The target is the DNA-packaging protein from Lactobacillaceae.

Target sequence (residues cited without a prefix): MAVTPEDIKNSLRIDVTADDVMIQQYIDNAKAYVQEAVDSDTDLTQYTQYDFAVSLLTQFWYQNRVIDMQQTPYQVVSMIQQLRGLIS

Starting antibody Fv (H: heavy, L: light, each numbered sequentially): VH: QVQLQQSGPRLVRPSQTLSLTCAISGDSITSVVYFWNWIRQSPSRGLEWLGYTVIIGGVYNDYAVSVKSRITVNPDTSRNQFTLQLNSVTPEDTALYYCARSGKKGEIDYWGQGTLVTVSS VL: QSALTQPASVSGSPGQSITISCTGTSSDIGSYNFVSWYQQHPDKAPKVLLYYVSNRPSGVSSRFSGSKSGNTASLTISGLQAEDQADYHCSSVNINLQRVFGGGTKLTVL

The predicted pose of the binder on its target:
């Protein structure tokens, strides 16, 4: 299942809709970012690691949207490396 | 053309901090593709990975367990370089130190020229 | 102790084929295909020969080939030449995202 603003809000315990458009933009950016980090042409949507990486990266950027860049969570890097290891 | 140029002192006293810098040309340290590594080589231990920095979303660093308590690797995006600091050195830290780029498939495709660092009184 | 075990030395005659092994634990080498091999001549930095088990970078001779079975990776050099005399290092990225190296193999061409 594709990552949605509701998935992100549930993970972050957000119960309003004010940021839904912005969250969707972060999701879209995270999808493109993970694709570029792993492989430009492979369909990654068949891997659960992809949805997890997109979700975690989106949460990371959303939580840090008003402060300077922070340390990337281990799980983001781990999912990207697992994806790199799983594709052909 | 990607090149990694190392700089830093070649003689360090025991208990002091070893500091090296790796300047990157022909590529960006902010590339989502590449990890930026420090690796050392000695006759007794061979090649030994020390740590890396990578910019994926934010900054991520990781270090070898053997040096984790003493090491810091930092990117400097404004100068397109990254550094190694290894604290509390002993003669066992005497080695040829390399910076190196690693890619999506685990390949280390560019190495710095190497810096022989001697830790001695 | 190196996380990956390689023979300390291997020798062969020009034209022969030789194989260098690299063995570790399932966590160090078995779980992922991040196996790579490096050739190092005296006083030079290592140079990548193979990565992702068997991929050859542009400019590396097809005489170099790689494989992995279980926890053992292998580098095979066919048609051995004098300039193949060098140190050979294997490397992997393990399950904890740590890079590990073998102890190295000195190849002598007789």
């Amino acid at each position: 299942m594709a990552v949605t603003p509701e998935d992100i809000k549930n993970s972050l315990r957000i119960d309003v809709t004010a940021d839904d458009v912005m969250i969707q933009q972060y999701i879209d950016n995270a999808k493109a970012y993970v694709q570029e980090a792993v492989d430009s042409d492979t369909d990654l949507t068949q891997y659960t690691q992809y949805d997890f990486a997109v979700s975690l990266l989106t949460q990371f950027w959303y939580q840090n949207r008003v402060i300077d860049m922070q340390q990337t969570p281990y799980q983001v890097v781990s999912m990207i490396q697992q994806l790199r290891g799983l594709i052909s | 053309q990607v090149q990694l140029q190392q700089s830093g002192p070649r003689l360090v006293r025991p208990s002091q901090t070893l500091s090296l810098t790796c300047a990157i040309s022909g590529d960006s340290i902010t590339s989502v593709v590449y990890f930026w590594n420090w690796i050392r080589q000695s006759p007794s231990r061979g090649l030994e990975w020390l740590g890396y920095t990578v910019i994926i979303g934010g900054v991520y660093n990781d270090y070898a367990v053997s040096v984790k308590s003493r090491i810091t690797v930092n990117p400097d995006t404004s100068r397109n370089q990254f550094t190694l600091q290894l604290n509390s050195v002993t003669p066992e830290d005497t080695a040829l130190y390399y910076c190196a780029r690693s890619g999506k498939k685990g390949e280390i495709d560019y190495w710095g020229q190497g810096t022989l660092v001697t830790v001695s009184s | 102790q190196s996380a990956l075990t390689q023979p300390a030395s291997v020798s062969g005659s020009p034209g022969q084929s030789i194989t260098i092994s690299c063995t570790g634990t399932s966590s160090d080498i078995g779980s992922y295909n991040f196996v790579s091999w490096y050739q190092q001549h005296p006083d030079k930095a290592p140079k990548v020969l193979l990565y992702y088990v068997s991929n050859r970078p542009s400019g590396v001779s097809s005489r170099f080939s790689g494989s992995k079975s279980g926890n053992t990776a292998s580098l095979t050099i066919s048609g051995l030449q004098a300039e193949d005399q060098a140190d050979y290092h294997c490397s992997s990225v393990n399950i904890n995202l740590q890079r590990v190296f073998g102890g190295g193999t000195k190849l002598t061409v007789l």

All structures and binding changes here were predicted by a model rather than measured.

## Candidate 1: H:Lys104

H:p.Lys104Ile, in CDR-H3, was predicted to impair binding. The lysine had hydrogen-bonded to the backbone of Glu36 and rested against Val38 and Arg84. Isoleucine's side chain cannot make that bond, a plausible cause, although the variant could not be placed reliably on the target.

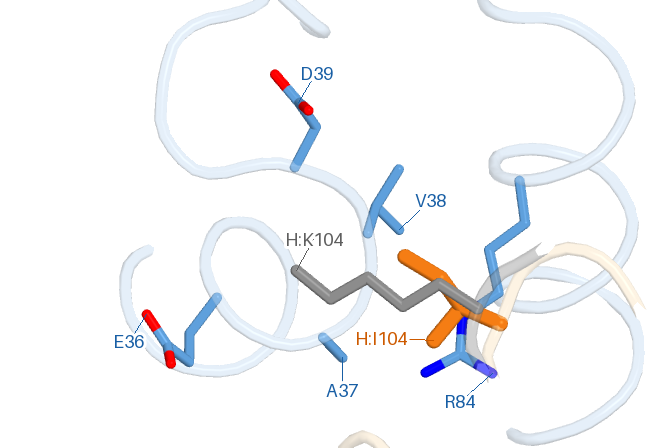
H:p.Lys104Ile overlaid on the earlier pose, with the old side chain gray, the new one orange and target residues, including Glu36 and Arg84, blue. Each close-up shows one of several predicted models, with close polar atoms joined by dashes; the discussion ignores those that don't recur across predictions.

## Candidate 2: H:Gly57 and H:Gly58

H:p.Gly57Met/H:p.Gly58Leu, in CDR-H2, left computed binding about the same. The methionine reached Leu57, Phe60 and Trp61, while the leucine met Phe60 and Met69 through Gln71. Neighboring H:Val59 lost backbone hydrogen bonds to Gln70 and Thr72, perhaps offsetting the added packing. The starting sequence remained the working design.

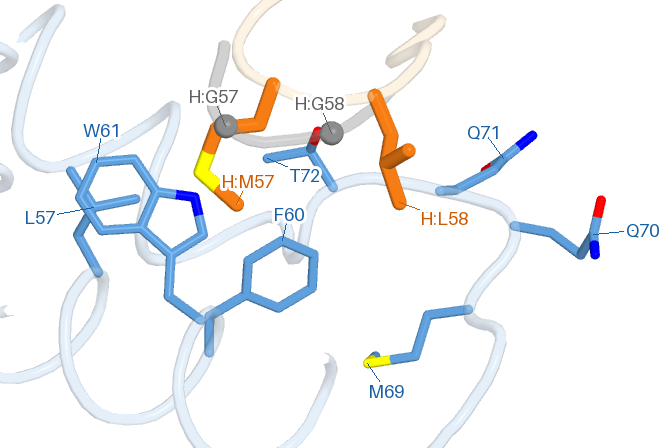
H:p.Gly57Met/H:p.Gly58Leu near Phe60, Trp61 and Thr72.

## Candidate 3: H:Gly58 and H:Lys104

H:p.Gly58Ser/H:p.Lys104Leu ranked worse. With no dependable pose, the fate of the glycine's backbone bond to Thr72 was unknown. Leucine, like isoleucine, cannot donate a side-chain hydrogen bond to Glu36, but either mutation could have contributed.

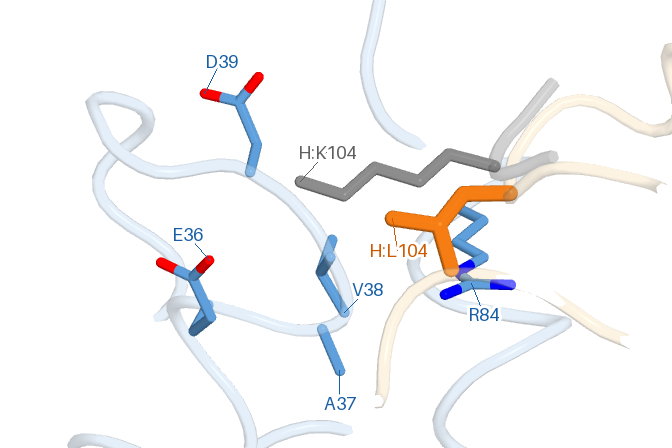
H:p.Lys104Leu overlaid on the earlier pose near Glu36 and Arg84.

## Candidate 4: H:Val33

H:p.Val33Lys, in CDR-H1, was predicted to improve binding greatly and became the working design. The contacts did not explain why. Valine's backbone had hydrogen-bonded to Arg84, whereas lysine only grazed it, and H:Val32 lost contact with Glu36. A flexible, polar side chain may simply suit this spot better.

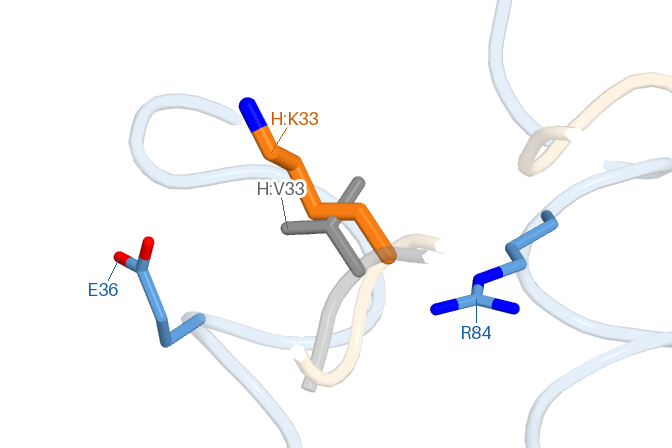
H:p.Val33Lys near Glu36 and Arg84.

## Candidate 5: H:Asn61

Computed binding went down sharply with H:p.Asn61Pro in CDR-H2. Asparagine had only brushed Gln71, and proline made no lasting contact. However, H:Ile56 lost its backbone hydrogen bond to Thr72, suggesting that proline's rigid ring disturbed the shape of the loop.

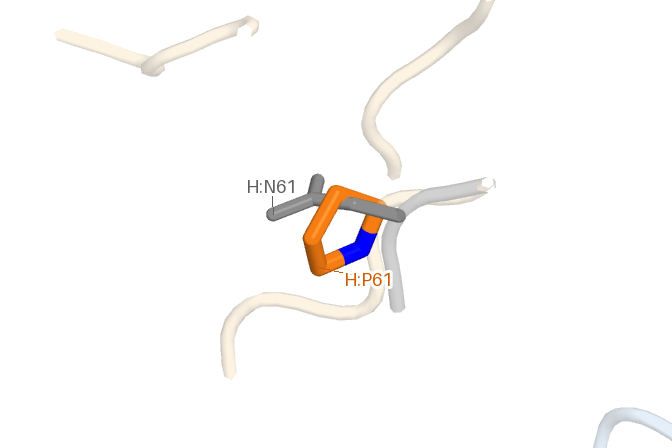
H:p.Asn61Pro, with the old binder overlaid on the new pose and no target residue close enough to draw.

## Candidate 6: H:Tyr60 and L:Phe34

H:p.Tyr60Thr/L:p.Phe34Leu ranked far worse. The CDR-H2 tyrosine had lain across Thr72, Tyr74 and Val77, and the CDR-L1 phenylalanine against Gly85. Removing both rings probably cost broad packing surfaces, but the new pose was uncertain and the two effects could not be separated.

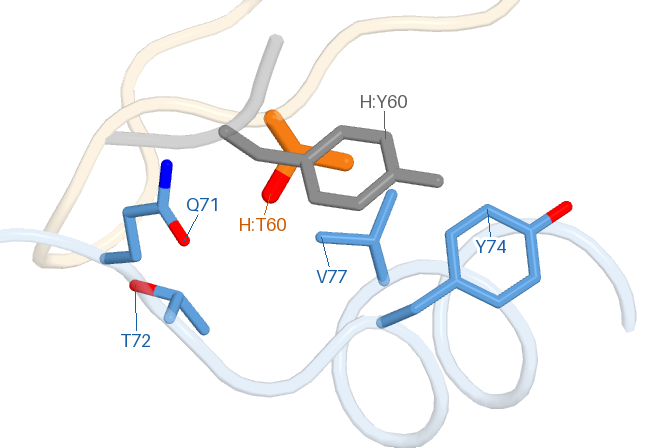
H:p.Tyr60Thr near Thr72, Tyr74 and Val77.

## Candidate 7: H:Val32

H:p.Val32Phe, in CDR-H1, was computed to be favorable and was carried forward. Valine had touched Tyr33 and Ala37 on a target helix. Phenylalanine covered Glu36 and Ala37 and kept the backbone bond to Arg84, while H:Ile56 gained contact with Val77. The broader ring may fit this helical surface better.

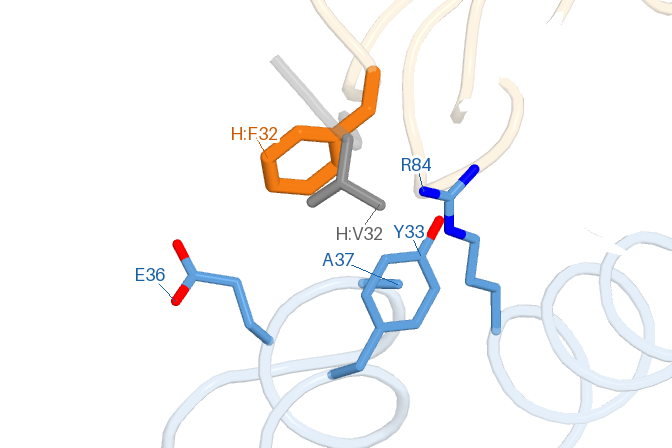
H:p.Val32Phe near Tyr33, Glu36, Ala37 and Arg84.

## Candidate 8: L:Tyr32

L:p.Tyr32Leu, in CDR-L1, ranked worse. Tyrosine had spanned Gln82, Gly85 and Leu86, but leucine reached only the last two. L:Leu97 also lost contact with Gln82, so the ring's reach probably helped cover this stretch of helix.

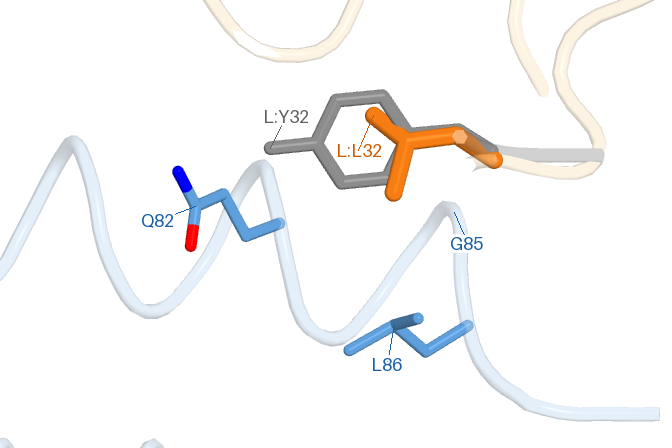
L:p.Tyr32Leu beside Gln82, Gly85 and Leu86.

## Candidate 9: L:Leu97

Predicted binding went down with L:p.Leu97Ile in CDR-L3. Leucine had contacted Ser78, Gln81 and Gln82, while isoleucine kept only Gln81. The two are equal in size, but isoleucine branches closer to the backbone, which suggests that shape mattered.

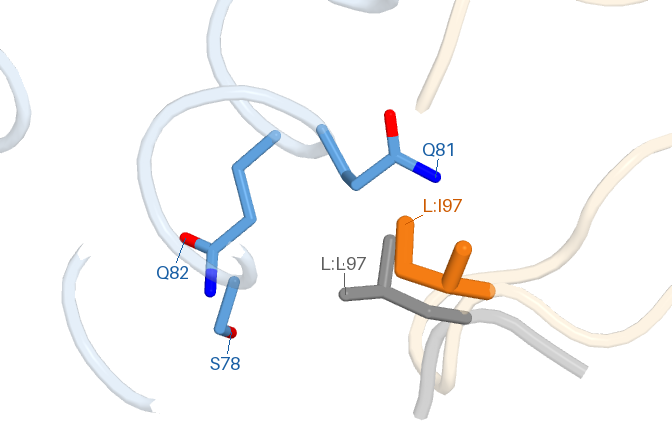
L:p.Leu97Ile beside Ser78, Gln81 and Gln82.

## Candidate 10: L:Ser31

L:p.Ser31Thr, in CDR-L1, was computed to be strongly unfavorable. Serine had skimmed Leu86 and threonine made no consistent contact, too small a difference to explain the result. Farther away, heavy-chain packing rearranged and H:Tyr60 lost its hydrogen bond to the Thr72 backbone, so the extra methyl group may have acted indirectly.

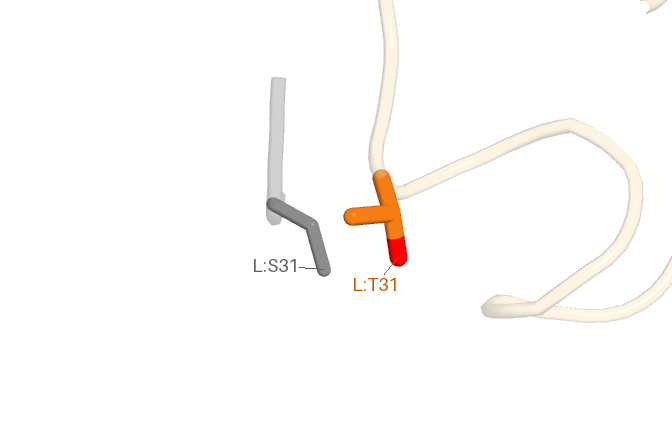
L:p.Ser31Thr, with no target residue near enough to show.

## Candidate 11: H:Lys104

H:p.Lys104Phe was predicted to impair binding severely. Phenylalanine still leaned on Arg84, but the Glu36 hydrogen bond disappeared and the pose shifted. Lysine had placed a positive charge close to that of Arg84, yet its bond apparently mattered more than any repulsion.

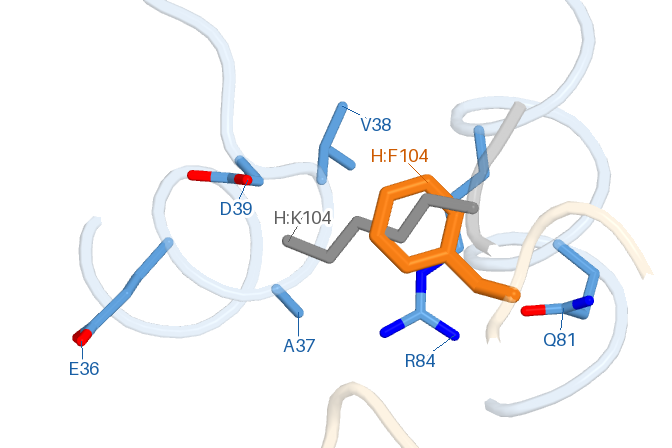
H:p.Lys104Phe near Glu36, Gln81 and Arg84.

## Candidate 12: H:Tyr60 and H:Lys104

H:p.Tyr60Ala/H:p.Lys104Arg ranked far worse. Arginine preserved the Glu36 bond and the Arg84 contact. Alanine gave up tyrosine's hydrogen bond to Thr72 and its packing, leaving only faint contacts with Gln71, Thr72 and Val77. The missing ring was the likelier cause, though this pair alone could not establish that.

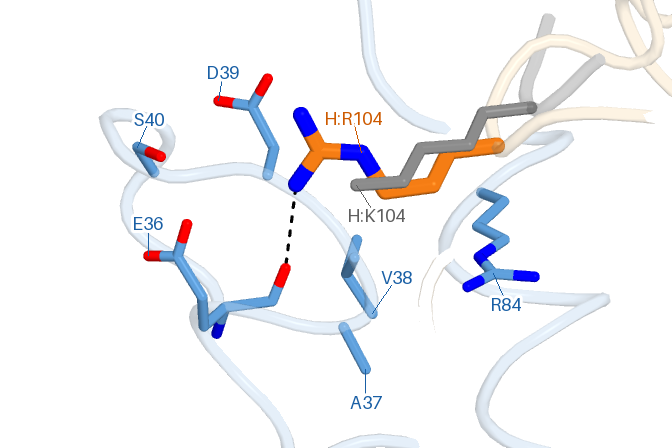
H:p.Lys104Arg near Glu36, Ala37 and Arg84.

## Candidate 13: L:Leu97

Computed binding fell steeply with L:p.Leu97Ser. The small, polar serine retained Gln81 but lost Ser78 and Gln82, and across the interface H:Tyr60 lost its bond to Thr72. Leucine's bulk may help seat both antibody chains.

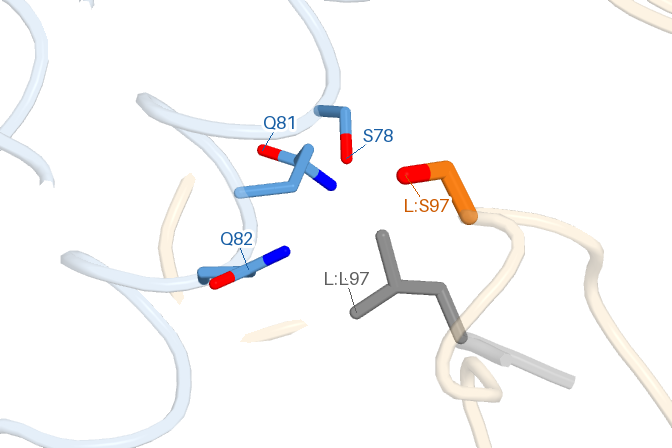
L:p.Leu97Ser beside Ser78, Gln81 and Gln82.

## Candidate 14: H:Phe35 and H:Val54

H:p.Phe35Thr/H:p.Val54Leu was predicted to improve binding, and both mutations joined the working design. In CDR-H1, threonine only grazed Gln81, where phenylalanine had packed. In CDR-H2, leucine just reached Val77 and Gln81, where valine had made no stable contact. H:Gly57 also gained a backbone-to-backbone hydrogen bond with Thr72, and H:Lys104's charge no longer sat close to Arg84's. Redistributing bulk may have let the loops settle, but neither mutation was tested alone.

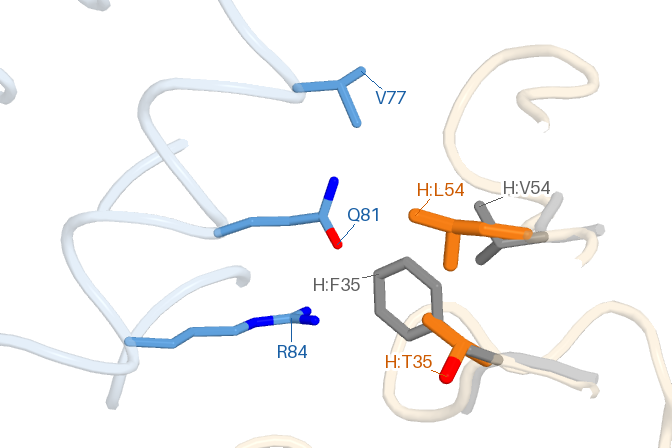
H:p.Phe35Thr/H:p.Val54Leu near Val77, Gln81 and Arg84.

## Candidate 15: H:Lys104

H:p.Lys104Arg alone was computed to be roughly neutral, so lysine stayed. Arginine kept the Glu36 bond and Arg84 packing while adding Val38. Either long, positively charged donor seemed to serve, which further implicated the loss of H:Tyr60 in candidate 12.

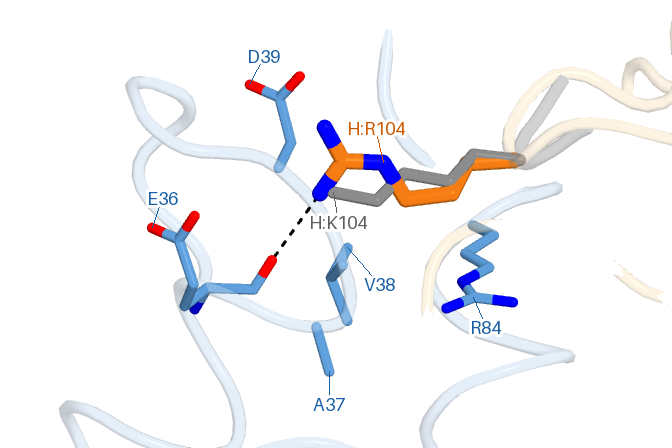
H:p.Lys104Arg near Glu36, Val38 and Arg84.

## Candidate 16: H:Lys104 and H:Lys105

H:p.Lys104Gln/H:p.Lys105Ile ranked far worse. The first lysine had bonded to Glu36, and the second had lightly touched Ile87. Glutamine can donate hydrogen bonds but is shorter and uncharged, so CDR-H3 may have needed reach or charge. With two mutations and no trustworthy pose, the cause remained open.

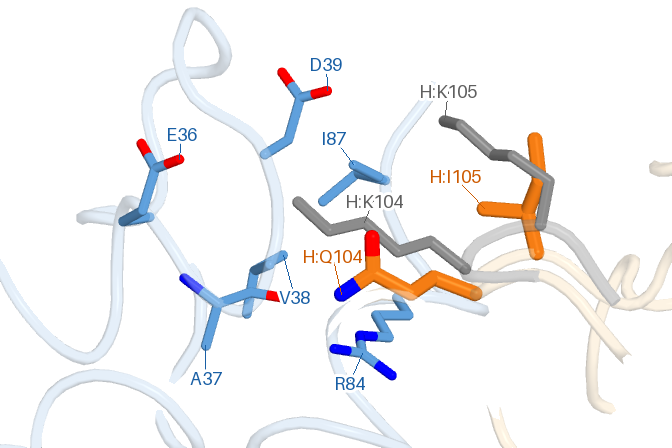
H:p.Lys104Gln/H:p.Lys105Ile overlaid on the earlier pose near Glu36, Arg84 and Ile87.

## Candidate 17: L:Leu97

L:p.Leu97Gly was computed to be unfavorable. Removing the side chain erased its packing against Gln81 and Gln82, and H:Tyr60 lost its hold on Thr72. As with serine, the effect seemed to spread beyond the light chain.

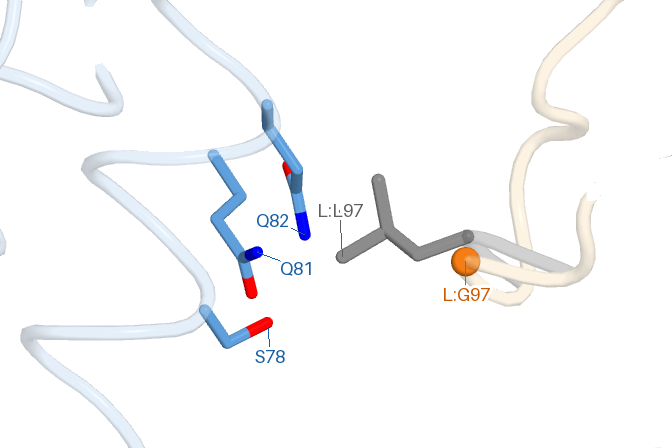
L:p.Leu97Gly near Ser78, Gln81 and Gln82.

## Candidate 18: H:Lys33

Predicted binding went down with H:p.Lys33Phe. Where lysine had hardly met the target, phenylalanine pressed against Ala37, Ile80 and Arg84 and made a backbone bond to Arg84. However, H:Phe32 lost its own bond to Arg84, and H:Gly57 its bond to Thr72. The added packing may have displaced more useful interactions.

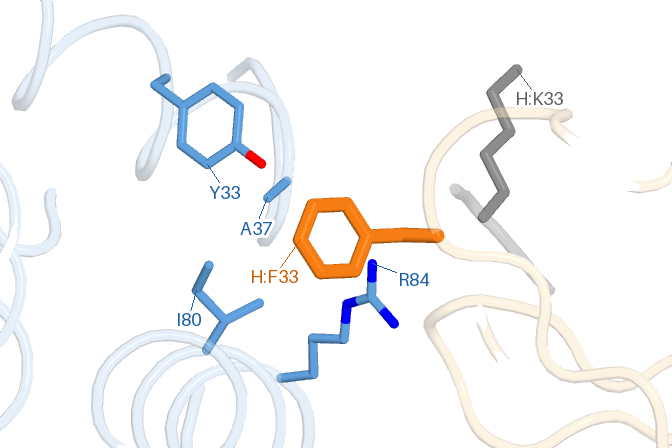
H:p.Lys33Phe near Ala37, Ile80 and Arg84.

## What the predictions favor

The best design was candidate 14, which carried H:p.Val32Phe/H:p.Val33Lys/H:p.Phe35Thr/H:p.Val54Leu. It ranked far better than the start, with a confidently predicted interface.

Final sequence: VH: QVQLQQSGPRLVRPSQTLSLTCAISGDSITSFKYTWNWIRQSPSRGLEWLGYTLIIGGVYNDYAVSVKSRITVNPDTSRNQFTLQLNSVTPEDTALYYCARSGKKGEIDYWGQGTLVTVSS VL: QSALTQPASVSGSPGQSITISCTGTSSDIGSYNFVSWYQQHPDKAPKVLLYYVSNRPSGVSSRFSGSKSGNTASLTISGLQAEDQADYHCSSVNINLQRVFGGGTKLTVL

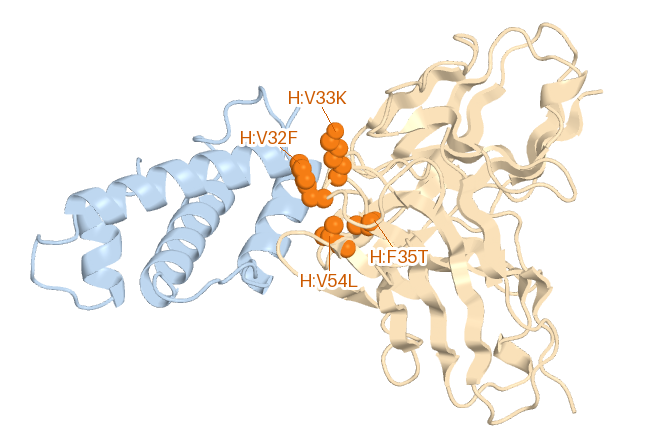
The final complex, with the target pale blue, the binder pale orange and side chains that differ from the start as orange spheres.

The predictions favor aromatic rings laid along the target's helices: H:Phe32 against Glu36 and Ala37, H:Tyr60 against Tyr74 and Val77, and L:Tyr32 across Gln82, Gly85 and Leu86. L:Phe34 and L:Tyr52 added packing around Gly85. Beside Gln81 and Gln82, L:Leu97 was preferred to isoleucine, serine and glycine.

They also favor hydrogen bonds to the target's backbone. Glu36 was best served by a long, positive side chain at H:104, either lysine or arginine. H:Gly57 and H:Tyr60 held the loop at Thr72, while L:Asn33 and L:Tyr52 bonded along Arg84 to Ile87. Among positions with little direct contact, lysine was preferred at H:33, and H:Thr35 with H:Leu54 as a pair.

The predictions argue against hydrophobic residues at H:33 or H:104, smaller replacements for H:Tyr60 or L:Tyr32, proline at H:61 and threonine at L:31. Extra packing brought no predicted benefit at H:33, H:57 and H:58, where it came with the loss of existing backbone hydrogen bonds.